Side-chain requirements for a nanobody directed at a Providencia stuartii barstar family protein

Target, a barstar family protein from Providencia stuartii: MISKKKIVIDCTHISDIPSLYCLLGEAFFGWKGYIGSNLDALDDSLINIKSNGKKITFLNSNILIKNIDTTKNIKKYSESYISILTDIFSKHGFCVELH

Starting nanobody: QVQLVESGGGLVQPGGSLRLSCAASGSSFGFIEMGWYRQAPGEQRESVASMTYTGKTDYADSVKGRFTISRDNAKNTVALQMNSLKPEDTAVYYCHAVLIDNNKVLQYWGQGTQVTVSS

Predicted complex (target, then binder):
Amino acid sequence: MISKKKIVIDCTHISDIPSLYCLLGEAFFGWKGYIGSNLDALDDSLINIKSNGKKITFLNSNILIKNIDTTKNIKKYSESYISILTDIFSKHGFCVELH
Amino acid sequence: QVQLVESGGGLVQPGGSLRLSCAASGSSFGFIEMGWYRQAPGEQRESVASMTYTGKTDYADSVKGRFTISRDNAKNTVALQMNSLKPEDTAVYYCHAVLIDNNKVLQYWGQGTQVTVSS
């Protein structure tokens, strides 16, 4: 399990929801790591992780918003997904920063 | 495919209460938002109340303080407690849910349940 004080997610290469979860899984569990593929699965996975106030930093988070829903979506839903994502981490004791 | 099923509508006197319930069936992976809309005859469908996955709520001004939305993410259900009902609340009430899947915003609507407030 990751013992780092800080987890950094570089959103530059996130093109869709699956790639977001791939990066999250890798950040938490290393190569080929899996933390879920949707909000419910992520929420469940975090139950078993001891956060102890660890920081999660999302770099270039505007790219994440831009790319989550690029076809016909209203911007508020993309921001709502990211807000929900950060709230889930915060609920489980992580300190979340969007840069 | 996701299907939303409403229940709890009916006829009630002014000042009365009703509780609407909506259950989502099929594959569900965490609705980012669930809520209630209503439509009276000859009017446009309007938002009544909504709740995000993490519990953030929004209410129409006309129902604030009288209606309370609640949500159970594990069961994919949303409920609307409607107190102090007025004739103006008479409408068909629709359950609404929003999912983001494969980078698409997907919206689902129930068939509607009639609420009638009449003496």

The site combines an acidic helical stretch of the target (D40, D43), a helical face bearing Y81, I84 and I88, and the region around D16 and I17. Nothing here was measured: structures and outcomes alike come from computational prediction. Numbering is sequential along each chain, not by antibody convention. Mutations are always in the binder, whose positions 27–33 lie in CDR1, 52–56 in CDR2 and 98–107 in CDR3. Each mutant is built on and compared with the working design, the best so far, and its mutations are kept only where stated.

(1) I32F+T52D+Y53P+T54L alters three binder residues that rest on target I84, including Y53, which also hydrogen-bonds to target D40; T52 has no stable partner. The mutant is predicted to destabilize the complex greatly, and no reliable pose emerges. Proline may distort CDR2 while removing its aromatic contact.

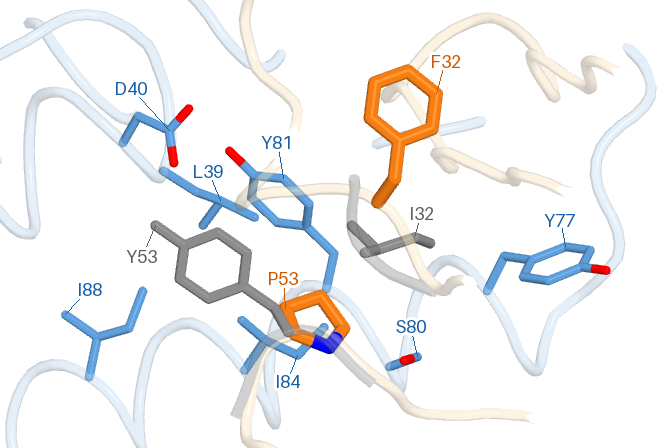
Y53P and I32F overlaid on the earlier pose near target D40 and I84, with old side chains gray, new ones orange and target residues blue. Here and below, any dashes link polar atoms that lie close in one sampled model; the discussion ignores those that don't recur across predictions.

(2) In S28K+G30Y+Y53F+T54G, the old S28 and G30 meet target D40, while Y53 and T54 lie against target I84. Predicted stability is essentially unchanged. The binder shifts, Y30 hydrogen-bonding to target D43 and K91 and F53 covering target S83, I84 and D87. Lost CDR3 contacts may offset these gains.

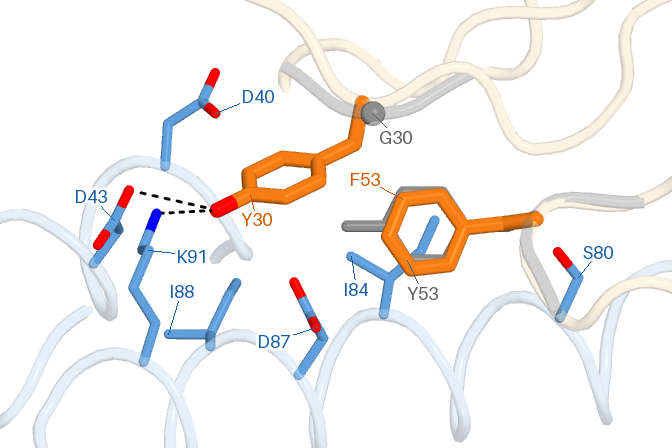
Y53F and G30Y near target D43, I84 and K91, with the old binder overlaid on the new pose.

(3) F29S+I32V+L99Q+N102G shrinks F29, which grazes target N38–D40, and I32, which rests on target I84; L99 and N102 contribute little contact. Expected to be a much stronger binder, this mutant becomes the working design. In a shifted pose, S29 hydrogen-bonds to target D40 and D43, V32 nestles against target Y77, S80 and Y81, and binder E33 pairs with target K76. Smaller side chains plausibly let CDR1 seat better, with a hydroxyl suited to the carboxylates.

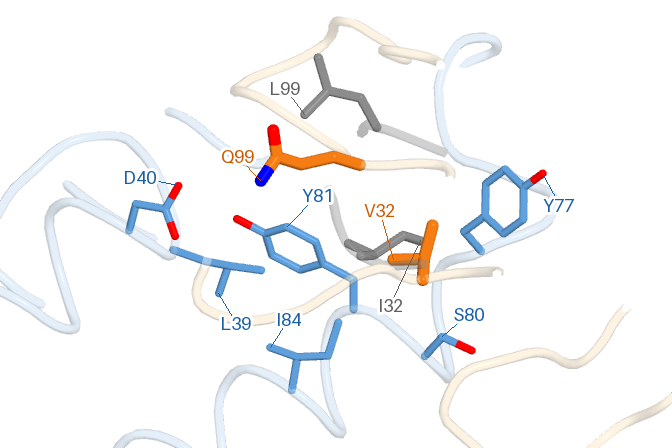
I32V and L99Q with target D40, Y77, S80 and Y81.

(4) S27D+V32I+D101V+V105D changes residues lying, respectively, by target D40, Y77/Y81, N38 and N73/I74. A large destabilization is predicted, with no dependable pose. D27 may repel target D40, and V101 cannot keep a side-chain hydrogen bond to target N38.

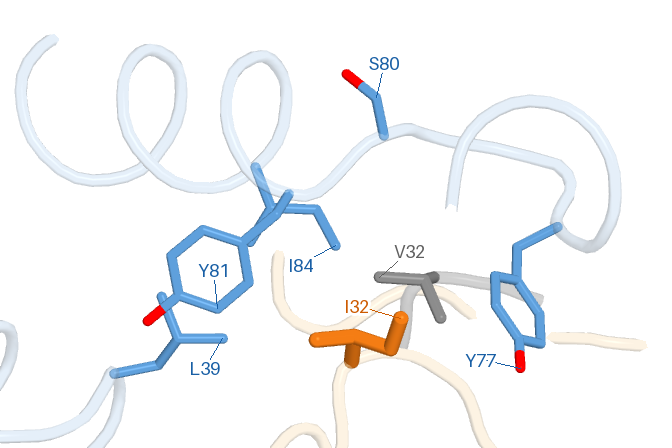
V32I beside target Y77, S80 and Y81.

(5) G30S+V32R+Y53M+V105Q replaces G30 near target I84, V32 against the target tyrosines, Y53 along target S80–D87 and V105 on target I74. The result is expected to be a far weaker binder, and cannot be placed with confidence. A long, charged arginine probably suits the valine's niche poorly.

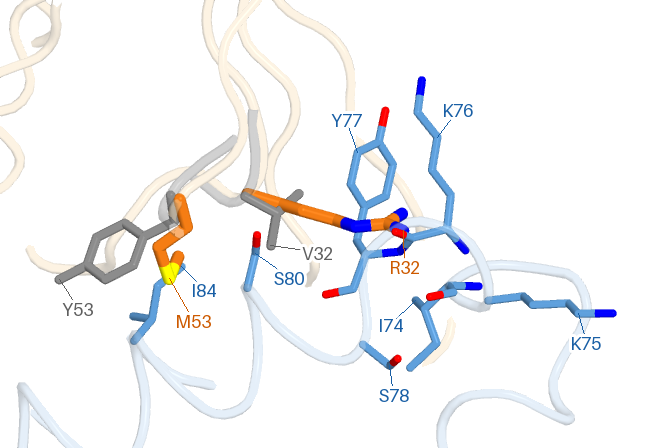
V32R and Y53M overlaid on the earlier pose near target Y77, S80 and I84.

(6) S29E+Y53D puts acids in place of residues that hydrogen-bond to target D40 and D43 (S29) and D87 (Y53). The pair is predicted to destabilize the complex severely, leaving its geometry uncertain. Repulsion between carboxylates is a likely cause at both positions.

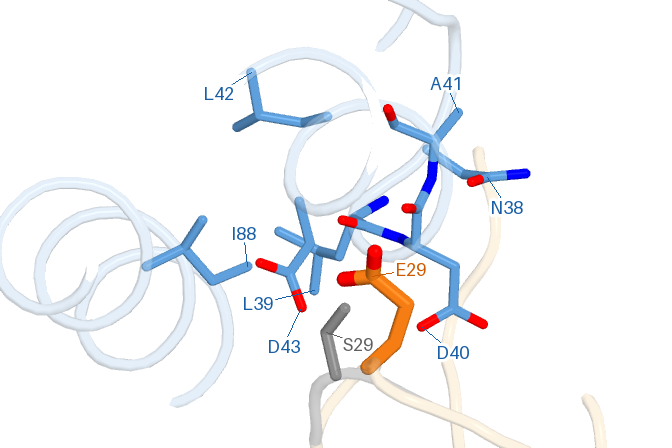
S29E overlaid on the earlier pose near target D40 and D43.

(7) S28D+S29I+I100T+D101R affects two serines beside target D40, the isoleucine on target I74, Y77 and Y81, and the aspartate bonded to target N38. A much weaker binder is expected, and no trustworthy pose results. Losing both hydroxyls and adding an acid near target D40 could explain this, as could the smaller, more polar T100.

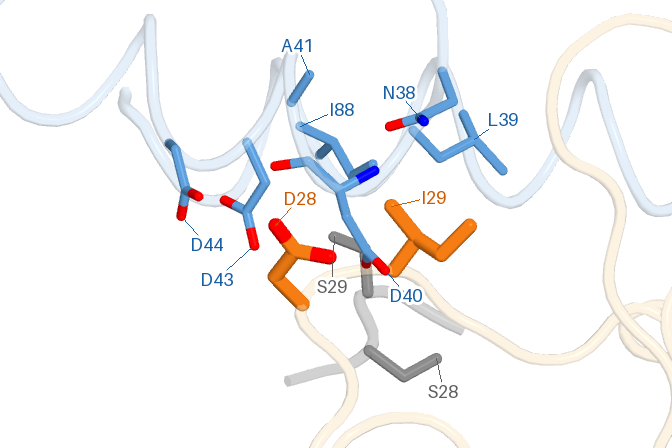
S29I and S28D overlaid on the earlier pose near target D40 and D43.

(8) S28K+G30I+Y53L+D101L alters light contacts with target D40 and I84, the tyrosine's broad contact with the target helix, and the bond to target N38. The mutations are predicted to destabilize the complex sharply, and placement is unreliable. Leucine may be a poor substitute for the flat ring.

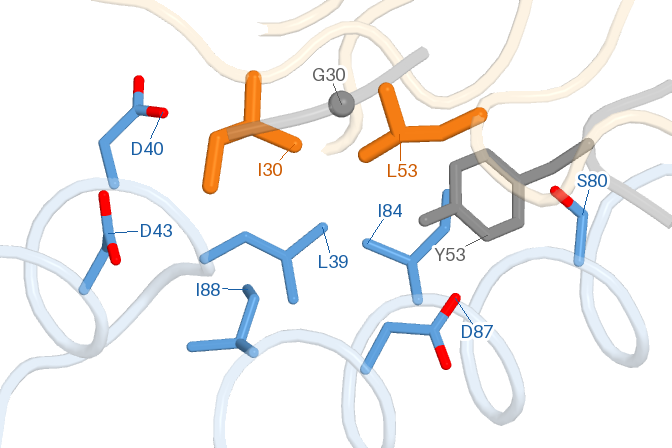
Y53L and G30I near target S80, I84 and D87.

(9) Q99F+V105E replaces a glutamine skimming target D40 and a valine lying on target N73 and I74. The mutant is expected to bind about as well as the working design. F99 leans on target D40 while E105 merely brushes target Y77, suggesting that the valine's packing is replaceable.

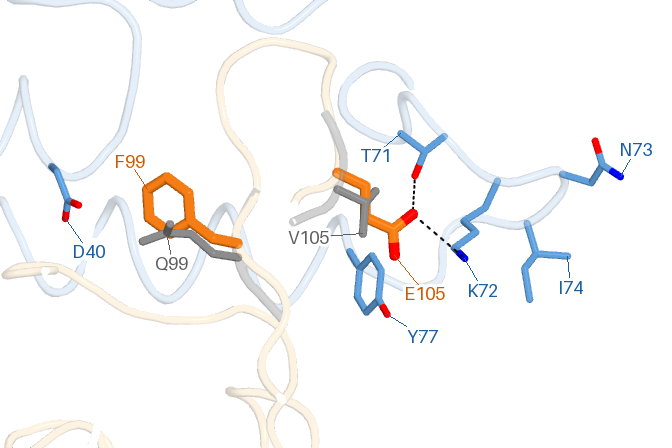
V105E and Q99F with target D40, N73, I74 and Y77.

(10) D101R+V105A changes the binder's contacts with target N38 and with N73 and I74. This pair is predicted to stabilize the complex and enters the working design. R101 stays against target N38 and forms a salt bridge with D40, while binder N103 gains hydrogen bonds to target D16 and the I17 backbone. Charge complementarity is the likely benefit, though A105 may contribute; D101R was evidently insufficient to rescue mutant 7.

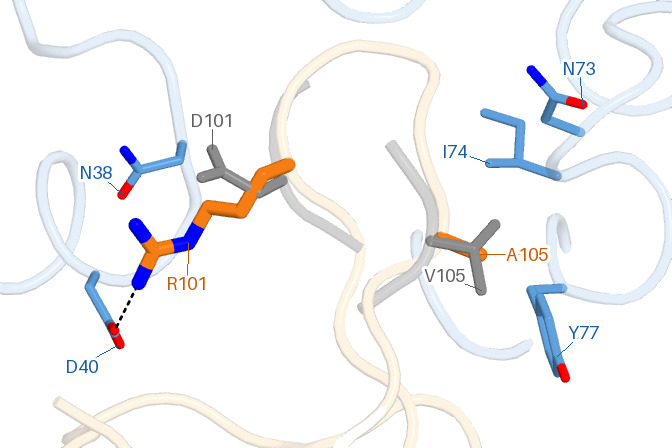
D101R and V105A with target N38, D40, N73 and I74.

(11) K56T+Q99L+K104D+A105V replaces the lysine paired with target E79 and three residues only lightly touching target D40 or the I74 region. A weaker binder is expected. V105 packs against target N73, but the E79 salt bridge disappears, as do binder N103's bonds to target D16 and I17; either loss could be responsible.

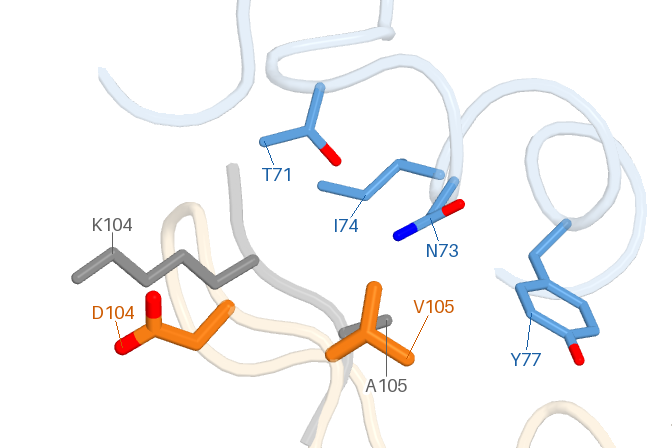
A105V and K104D near target N73 and I74.

(12) V32F+I100M modifies two residues that share target Y77 and Y81. The complex is predicted to be greatly destabilized. The pose moves, F32 leaves target Y81, M100 leaves target Y77, and binder E33 loses its salt bridge to target K76. Extra bulk may push the binder out of register.

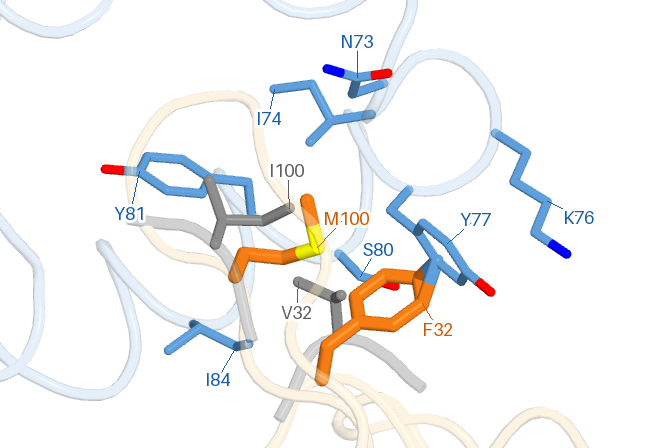
V32F and I100M with target I74, Y77 and Y81.

(13) I100L+K104L exchanges the isoleucine on target I74, Y77 and Y81 and the lysine grazing target I74. This mutant is expected to be a weaker binder. L100 keeps those partners and adds target I17, yet binder N103 loses its bond to the I17 backbone, so the new packing may displace a useful polar contact.

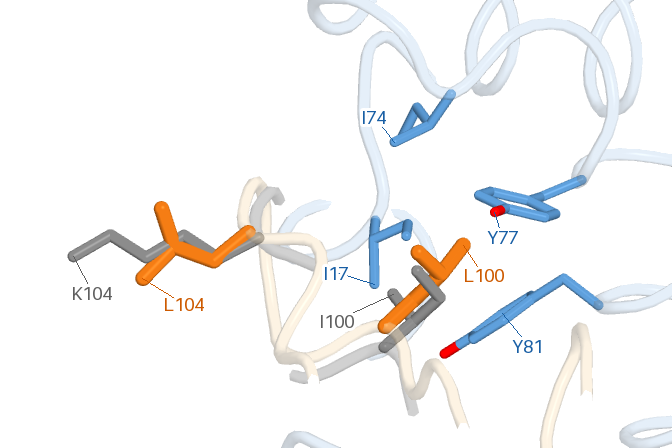
I100L and K104L with target I17, I74, Y77 and Y81.

(14) K104D+Q107H alters that same lysine and a glutamine with no persistent target contact. The mutations are predicted to stabilize the complex, and both join the working design. D104 hydrogen-bonds to target N73, while H107 finds no steady partner. The new bond may explain the gain, but it is absent in mutant 11, so it seems to depend on context.

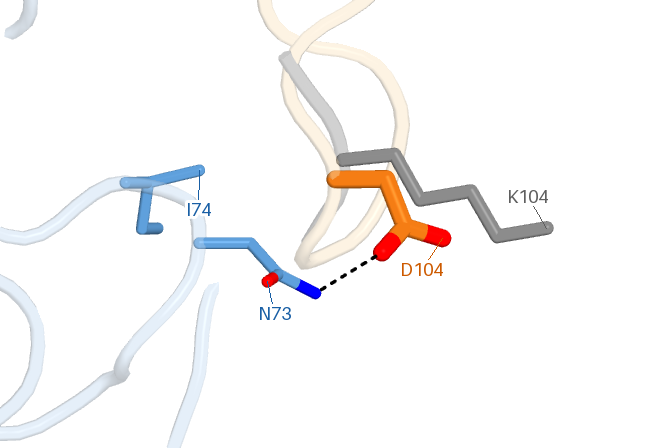
K104D beside target N73 and I74.

(15) S28Q+V98G+N103S+D104E changes residues bonded to target D40 and D43 (S28), D16 and I17 (N103) and N73 (D104), plus the valine on target Y77. A far weaker binder is expected, without a credible pose. The replacements remain polar at three positions, so side-chain length may matter, although glycine also removes packing.

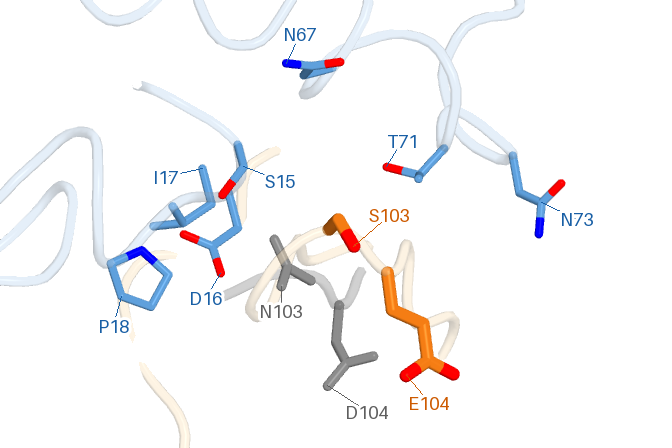
N103S and D104E near target D16, I17 and N73.

(16) V32Y+E33W+Y53K+I100W enlarges three residues around target Y77 and replaces the tyrosine on target I84. Predicted destabilization is severe, and the pose is unresolved. Crowding is plausible, and W33 cannot form the salt bridge with target K76.

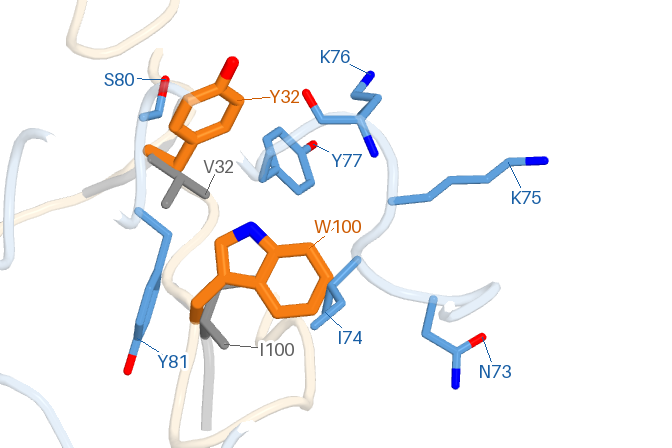
I100W and V32Y overlaid on the earlier pose near target Y77 and Y81.

(17) T52I+Y53R+V98F+N103D alters two CDR2 residues by target S80, the valine on target Y77 and the asparagine bonded to target D16. The mutant is expected to bind far more weakly, with no convincing placement. Among several possible causes, D103 would set an acid against target D16.

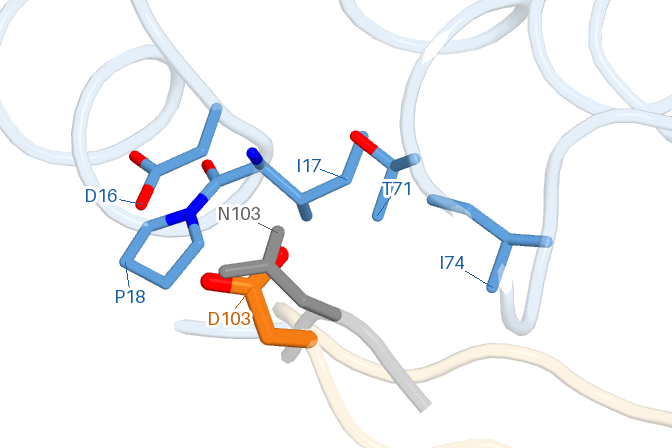
N103D overlaid on the earlier pose near target D16 and I17.

(18) T52S+Y53L trims a threonine that only brushes target S80 and replaces the tyrosine spanning target S80, S83, I84 and D87. These mutations are predicted to destabilize the complex greatly, leaving no reliable pose. Since T52S is conservative, loss of the ring is the likelier cause.

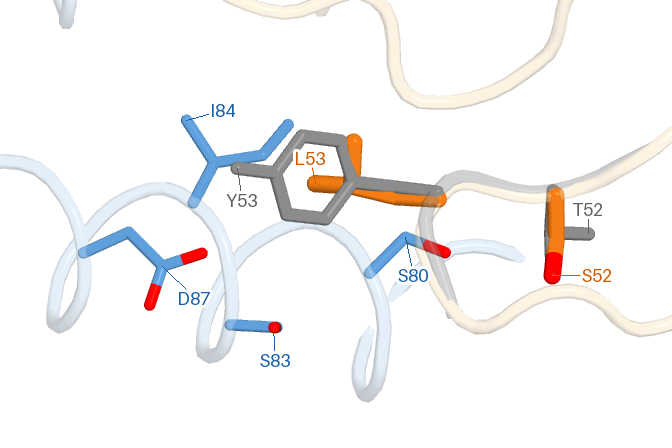
Y53L and T52S overlaid on the earlier pose near target S80, I84 and D87.

(19) Y53R+T54Y changes that tyrosine and the threonine resting on target E79. A much weaker binder is expected, and its position is uncertain. Arginine might pair with target D87 but probably cannot reproduce the ring's packing; Y54 may also be too large.

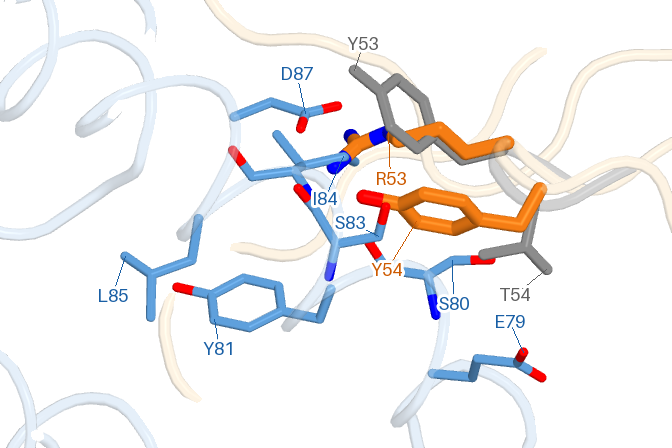
Y53R and T54Y overlaid on the earlier pose near target E79, I84 and D87.

The best design is mutant 14, which carries F29S+I32V+L99Q+D101R+N102G+K104D+V105A+Q107H. It has a confidently modelled interface and is expected to be a much stronger binder than the start.

Final nanobody: QVQLVESGGGLVQPGGSLRLSCAASGSSSGFVEMGWYRQAPGEQRESVASMTYTGKTDYADSVKGRFTISRDNAKNTVALQMNSLKPEDTAVYYCHAVQIRGNDALHYWGQGTQVTVSS

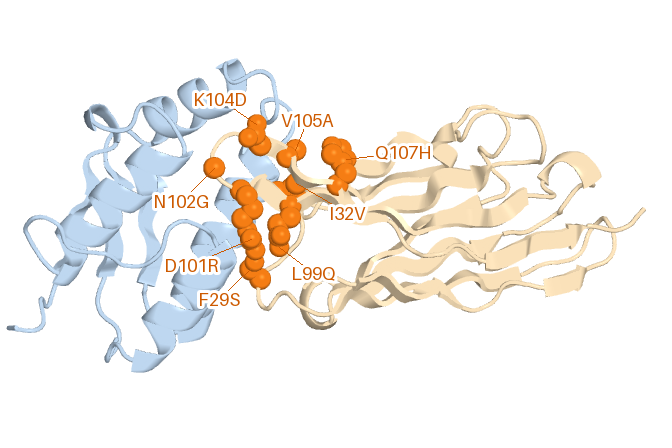
The final complex, with the target pale blue, the binder pale orange and side chains that differ from the start as orange spheres.

Because mutations always came in groups, individual roles remain inferences. At target D40 and D43, the predictions favor small hydroxyl side chains at binder positions 27–29, with arginine at 101 reaching D40. Around target I74, Y77 and Y81, they favor compact, branched hydrophobic residues: V32, V98 and I100. The target helix from S80 to D87 appears to want an aromatic ring at binder position 53, where tyrosine also bonds to D87; phenylalanine, tried in the starting design, is the only replacement seen without a large predicted loss.

Polar pairs complete the interface: binder E33 with target K76, K56 with target E79, N103 with target D16 and I17, and D104 with target N73. Binder positions 99 and 105 seem more permissive. The predictions disfavor acids facing the target's aspartates, bulky residues at 32 or 100, non-aromatic residues at 53, and CDR3 changes that pull N103 away from its partners.